# Shaping a minibinder for a Saccharibacteria thioredoxin domain

A phenylalanine sits on one of the target's helices, with alanine, leucine and valine along the next turns. The site around it also takes in several strand residues and the loop that begins the chain. The target is a thioredoxin domain-containing protein from unclassified Candidatus Saccharibacteria, and its intended partner is a 75-residue minibinder.

Target sequence: MADHTKGSENNKILLIEYGDYQCPSCSGAYPNVNTLMEEYGDDVTLVFRNFPLTAIHPNARAAAAVAEAAGLQGKFWEMHDKLYVSQNDWSGLDASKRTTVFNSYAQDLGLDMDKFNADVAGKEAGQKINFDMALGKSVDVAATPTFFLNGKKLDDATSSAIVQGDLTAIKAQLDELIKK

Starting binder: QKRVNNGLSKEAAISLLDMFADYSDNPELLKELKEIIKNGISKELLEAAEKKYPATGADREFINIAYESYYHSLQ

Structure prediction before any mutation:
């Protein structure tokens, strides 16, 4: 149930993302969050938490389980990247076809496939996803992506700008926190 | 671990502990954490509970929730 982080572990600035691998806005934000972390990773720690919108995204929870199972073999971020980069390849598939595609991603990452298939359906992945969803709900996450900067939810304009690739507002806020 | 969720109220923290109680290997830890959160959360009480109950997996995260509630109360 531990958090997945990017950037240095002892940074004072936390950027938390609640995301859904099937969400188009999340896949839109993904490259821009990566760009942000390339520049700010020495000062800012990114935390990713699962918030699959299962009512409207039928493959989102399965994708979350795939990322968590890869994480149990030390490949969370690599699978996280694959799922977003390839979202259009699996998003519209039925359960049988999406499982085949997800297994091909795990094979490409060199995962132990017997362990991966067990862990995708396993207790640890399910508990992490359930816990992340409940935590997001308890802090009024209702849509994805939702960002928190040092515990304060980013305003809609800043979040929408990240999705669209305009990092001006978030960089200004990060620069201000770094100066302190 | 430096993961702070400043929006986690006492009520939300207790609700999460209750909701996921079945994930715990240690019901006495959960009981003590809820009492600490309800009755006067302090860093010293959390540190004492943490030392008394070695925690891994879900129980480690329940301790983290209590710390998040403590840091929220300082704001």
């Amino acid at each position: 149930m531990a958090d997945h982080t990017k950037g240095s572990e002892n940074n004072k600035i936390l950027l938390i993302e609640y995301g859904d691998y099937q969400c188009p806005s999340c896949s839109g934000a993904y490259p821009n969050v990566n760009t942000l972390m390339e520049e700010y990773g020495d000062d800012v720690t990114l935390v990713f938490r699962n918030f699959p919108l299962t009512a409207i995204h039928p493959n989102a929870r399965a994708a979350a389980a795939v990322a968590e199972a890869a994480g149990l073999q030390g490949k969370f971020w690599e699978m996280h990247d694959k799922l977003y980069v390839s979202q259009n390849d699996w998003s519209g598939l039925d359960a049988s076809k999406r499982t085949t595609v997800f297994n091909s991603y795990a094979q490409d990452l060199g995962l132990d496939m017997d362990k991966f298939n067990a862990d995708v359906a396993g207790k640890e992945a399910g508990q992490k996803i359930n816990f992340d969803m409940a935590l997001g709900k308890s802090v009024d996450v209702a849509a994805t992506p939702t960002f928190f900067l040092n515990g304060k939810k980013l305003d809609d304009a800043t979040s929408s700008a990240i999705v669209q690739g305009d990092l001006t507002a978030i960089k200004a806020q990060l620069d201000e926190l770094i100066k302190k | 671990q430096k993961r702070v969720n400043n929006g986690l109220s006492k009520e939300a923290a207790i609700s999460l502990l209750d909701m996921f109680a079945d994930y715990s290997d240690n019901p006495e830890l959960l009981k003590e954490l809820k009492e600490i959160i309800k009755n006067g959360i302090s860093k010293e009480l959390l540190e004492a509970a943490e030392k008394k109950y070695p925690a891994t997996g879900a129980d480690r995260e329940f301790i983290n929730i209590a710390y998040e509630s403590y840091y929220h109360s300082l704001q």

Nothing here is measured: all structures and effects on binding are a model's predictions. Each step edits the parent sequence, meaning the best design so far. Edited positions always belong to the binder.

## The early loop and helices 3 and 4

Step 1. What does L to F at position 8 do? This loop leucine has no contacts to describe, since the model cannot reliably place the starting binder.

Prediction: The effect is negative. The placement stays uncertain, so contacts offer no explanation.

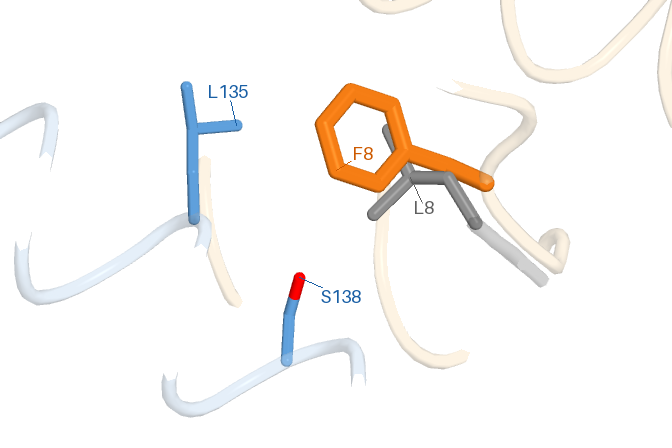
L to F at position 8, with the old side chain in gray, the new one in orange and target L135 and S138 in blue. Here and below, any dashes link polar atoms that lie close in one sampled model; the text goes by what most predictions agree on, which may be fewer bonds.

Step 2. How about I to V at position 65, in helix 4 of the same unplaced binder?

Prediction: Expected affinity is essentially unchanged, and the edit is not kept. The valine does touch F131, the target's helical phenylalanine.

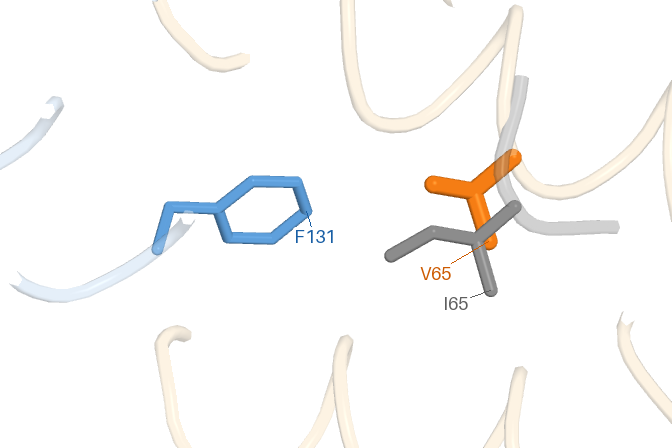
I to V at position 65, beside target F131.

Step 3. What follows from K to R at position 43, in helix 3, plus E to S at position 61, in helix 4? Neither old residue has a defined partner.

Prediction: The modelled interaction gets much stronger, and this becomes the parent sequence. R43 hydrogen-bonds to the backbone of target N11 and rests against K12. S61 hydrogen-bonds to the backbone of target M1 and D3 and touches F131. A small hydroxyl may fit where glutamate cannot, though either edit could be responsible for the gain.

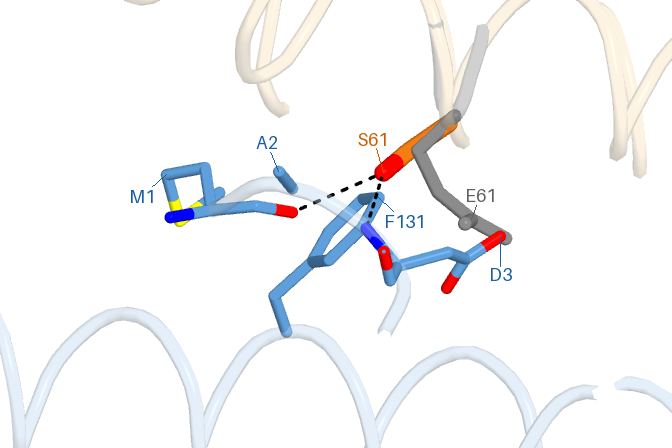
E to S at position 61, with the old binder laid onto the new pose, near target M1, A2, D3 and F131.

Step 4. What about L to R at position 8 with E to T at position 68? L8 touches target V139, while E68, in helix 4, lies against target I16 and forms a salt bridge with R49.

Prediction: The pair is expected to reduce affinity sharply, and the binder's placement becomes uncertain again. Threonine cannot make the salt bridge, and arginine brings charge to a hydrophobic contact; either could be the cause.

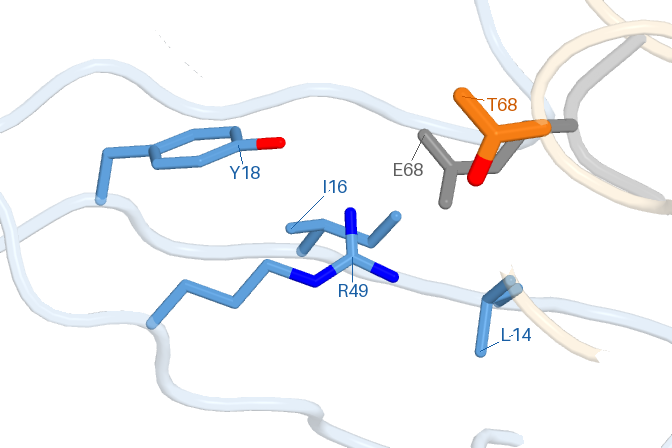
E to T at position 68, with target L14, I16, Y18 and R49.

## Along the target's helix

Step 5. How does Y to L at position 23 fare? This helix 1 tyrosine contacts target M1 and Q127, hydrogen-bonding to the latter.

Prediction: The modelled interaction weakens. Leucine keeps target M1 but loses Q127, and binder F20 also parts from M1. The shorter side chain probably lacks the ring's reach.

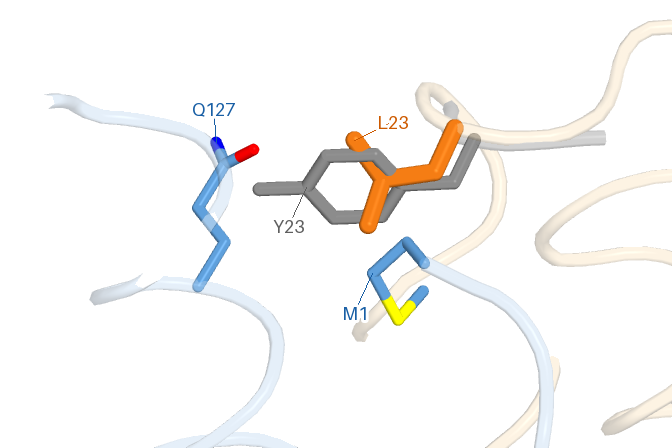
Y to L at position 23, with target M1 and Q127.

Step 6. What does I to V at position 65 do in the current parent sequence, where isoleucine leans on target F131 and L135?

Prediction: The effect is positive, and valine is carried forward. It keeps only L135, but binder F62 now reaches target M1, and binder R43 adds a hydrogen bond to the backbone of target N10. Trimming one carbon may let other residues settle. The same edit is neutral in step 2, so its value depends on the surrounding sequence.

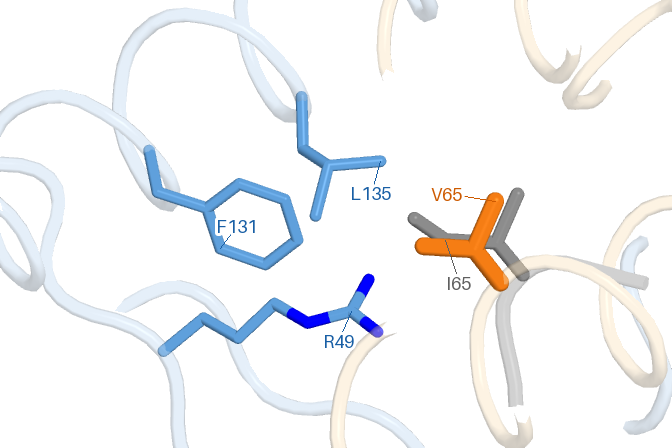
I to V at position 65, with target R49, F131 and L135.

Step 7. What happens with A to G at position 12 and F to S at position 62? A12, in helix 1, only grazes target S138; F62, in helix 4, sits against target M1 and F131.

Prediction: Expected affinity falls steeply, leaving no dependable binding geometry. Serine removes a broad hydrophobic surface and glycine may loosen helix 1, but their effects cannot be separated.

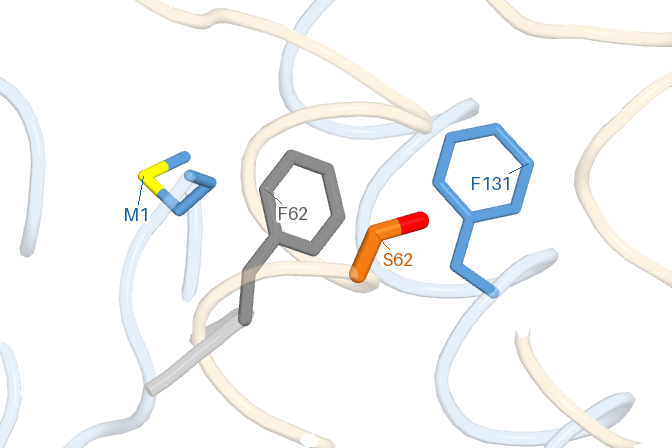
F to S at position 62, with target M1 and F131.

## The early loop's contacts

Step 8. How does L to F at position 8 play out now that the leucine nestles against target L135 and V139?

Prediction: The effect is strongly negative. Phenylalanine keeps both partners and adds target S138, so lost contacts are not the explanation. The rigid ring may simply fit less well than leucine.

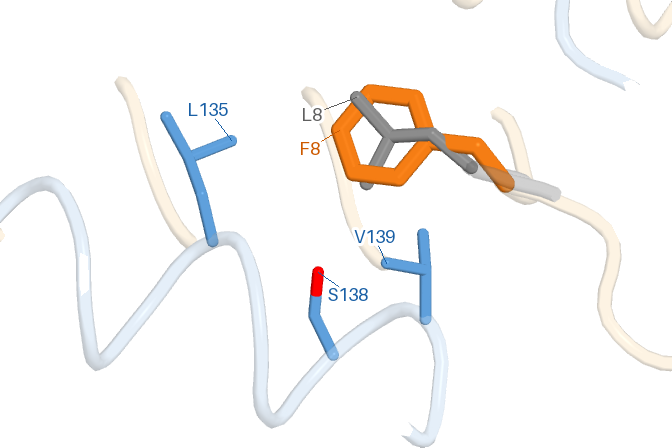
L to F at position 8, with target L135, S138 and V139.

Step 9. And N to L at position 6, where asparagine lightly brushes target F148, G151, K152 and K153?

Prediction: The modelled interaction gets much weaker. Leucine skims only F148 and K153, a change too faint to explain much. Asparagine may better suit the loop's shape or its polar surroundings.

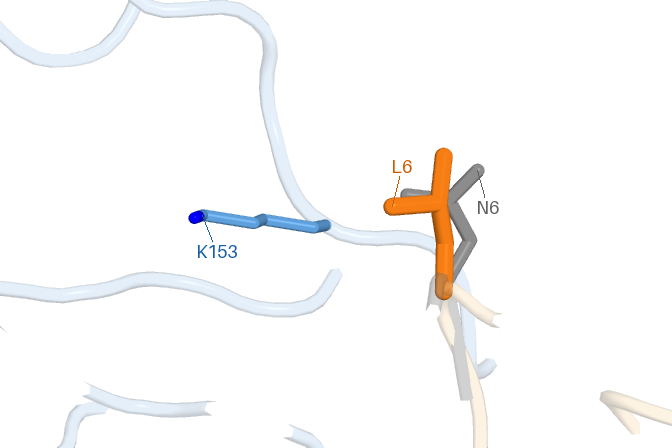
N to L at position 6, near target K153.

## The target's N-terminus and strands

Step 10. What comes of S to I at position 61? The serine hydrogen-bonds to the backbone of target M1 and D3 and fits against D3 and F131.

Prediction: This edit is expected to reduce affinity greatly. Isoleucine touches target M1, A2, D3, K128 and F131, and binder A58 gains a backbone hydrogen bond with M1. However, the serine's bonds vanish, binder F62 loses M1 and binder V65 loses L135. The spot seems to need something small and polar.

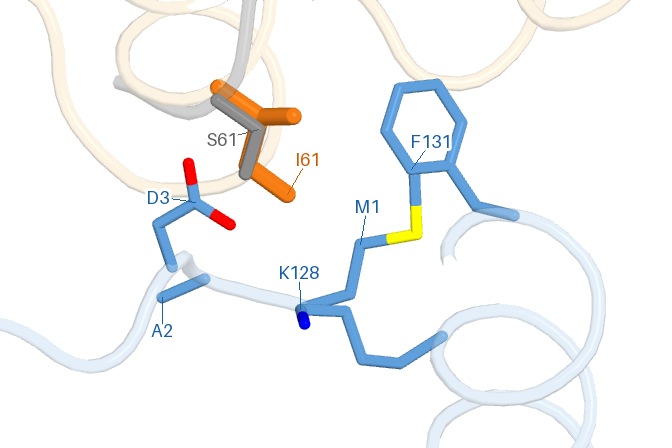
S to I at position 61, among target M1, A2, D3, K128 and F131.

Step 11. What about G to I at position 57, a loop glycine in glancing contact with target M1 and A2?

Prediction: The effect is negative. Isoleucine only grazes those residues and D3. Binder V65 gains target F131, while binder A58 loses target M1. Perhaps the turn into helix 4 needs glycine's flexibility.

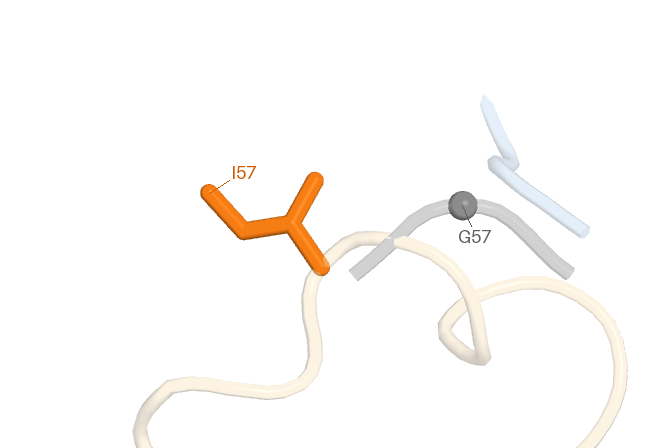
G to I at position 57, with the old binder laid onto the new pose and no target residue close enough to draw.

Step 12. How does N to I at position 64 turn out? This helix 4 asparagine hydrogen-bonds to target D3.

Prediction: The edit is expected to enhance affinity and joins the parent sequence. Isoleucine lies against D3 and the target's strand residues L14 and V47. Covering that hydrophobic pair probably outweighs losing both the D3 hydrogen bond and binder R43's bond to target N10.

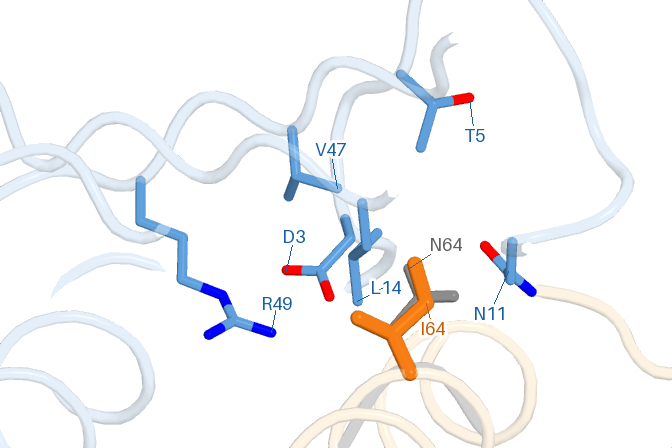
N to I at position 64, with target residues including D3, L14 and V47.

## Helix 1 and helix 4

Step 13. What do Y to F at position 23 and S to V at position 69 do together? Y23 touches target M1 and hydrogen-bonds to Q127; S69, in helix 4, has no consistent target partner.

Prediction: The modelled interaction gets stronger, and both edits are kept. F23 meets target M1, K123 and Q127, although binder F20 loses target A134. Alongside step 5, this suggests the ring matters more than its hydroxyl. V69 makes no lasting target contact but could contribute indirectly.

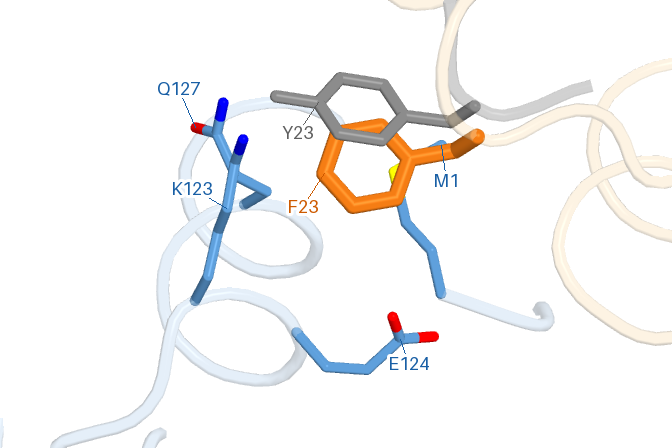
Y to F at position 23, with target M1, K123, E124 and Q127.

## The binding face of helices 3 and 4

Step 14. What about R to W at position 43 with S to F at position 61? Both old side chains hydrogen-bond to target backbone, R43 at N11 and S61 at M1 and D3.

Prediction: The effect is heavily negative. Those bonds disappear: W43 merely brushes target N10 and N11, while F61 presses on target D3, K128, F131 and L135. Binder F20 and F62 lose target M1, and target L14 trades binder I64 for Y71. Crowding at 61 would agree with step 10, though tryptophan may share the blame.

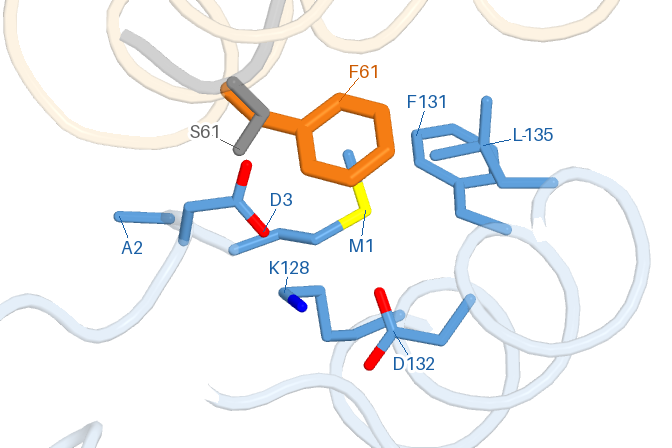
S to F at position 61, with target residues including M1, D3, K128, F131 and L135.

Step 15. Where does V to S at position 65 lead, given that valine rests on target L135?

Prediction: Computed affinity drops a long way. Serine makes only faint contact with target R49, F131 and L135. Taken with step 6, this points to a need for a compact but still hydrophobic side chain.

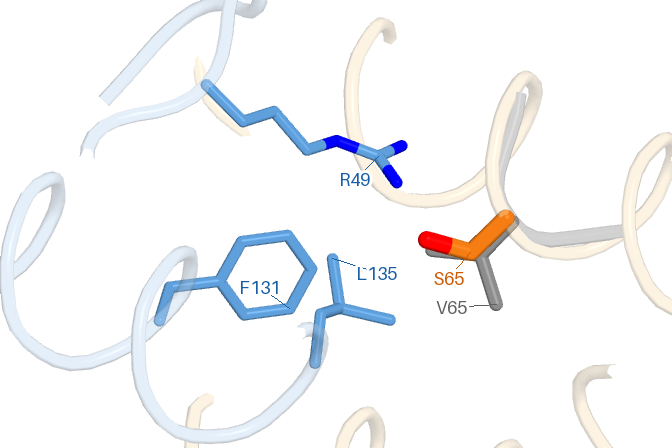
V to S at position 65, with target R49, F131 and L135.

Step 16. How do A to E at position 58 and I to L at position 64 fare? A58 touches target M1, and I64 covers target D3, L14 and V47.

Prediction: The modelled interaction becomes far weaker. E58 finds no steady partner, and L64 keeps L14 and V47 but loses D3. New contacts from binder R60, V65 and Y71 to target N11, F131 and L14, respectively, do not compensate. Either the charge at 58 or the altered branching at 64 could be responsible.

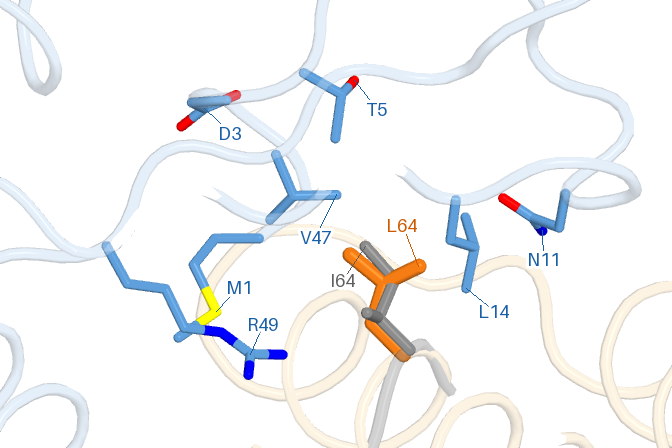
I to L at position 64, with target residues including D3, L14 and V47.

## What this target wants

The best design comes from step 13 and is predicted to bind far better than the start, with a confidently modelled interface. Its new residues are F23, R43, S61, I64, V65 and V69.

Final binder: QKRVNNGLSKEAAISLLDMFADFSDNPELLKELKEIIKNGISRELLEAAEKKYPATGADRSFIIVAYEVYYHSLQ

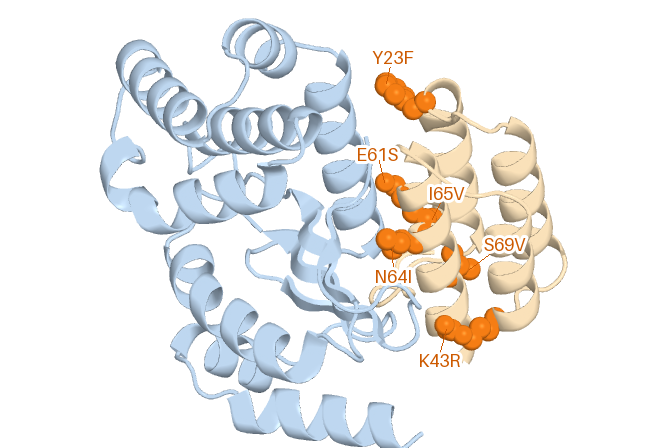
The whole final complex, with the target in pale blue, the binder in pale orange and side chains that differ from the start as orange spheres.

The predictions favor hydrophobic side chains sized to their spots. Binder aromatics F20, F23 and F62 gather around target M1, with F20 and F62 also meeting F131. Aliphatic binder residues L8, L16 and V65 cover target L135, while binder I64 covers target L14 and V47.

The favored design also has polar anchors. A small serine at 61 and an arginine at 43 hydrogen-bond to target backbone, as do binder Y71 and Q75, and binder E68 pairs with target R49.

The model argues against bulk at binder positions 57 and 61, phenylalanine at 8, leucine at 6 or 23, and serine at 65. Less certainly, because those edits come in pairs, it discourages charge at 8 or 58 and replacing A12, R43, F62, I64 or E68. Touching more target residues does not by itself raise predicted affinity; shape and chemistry appear to matter more.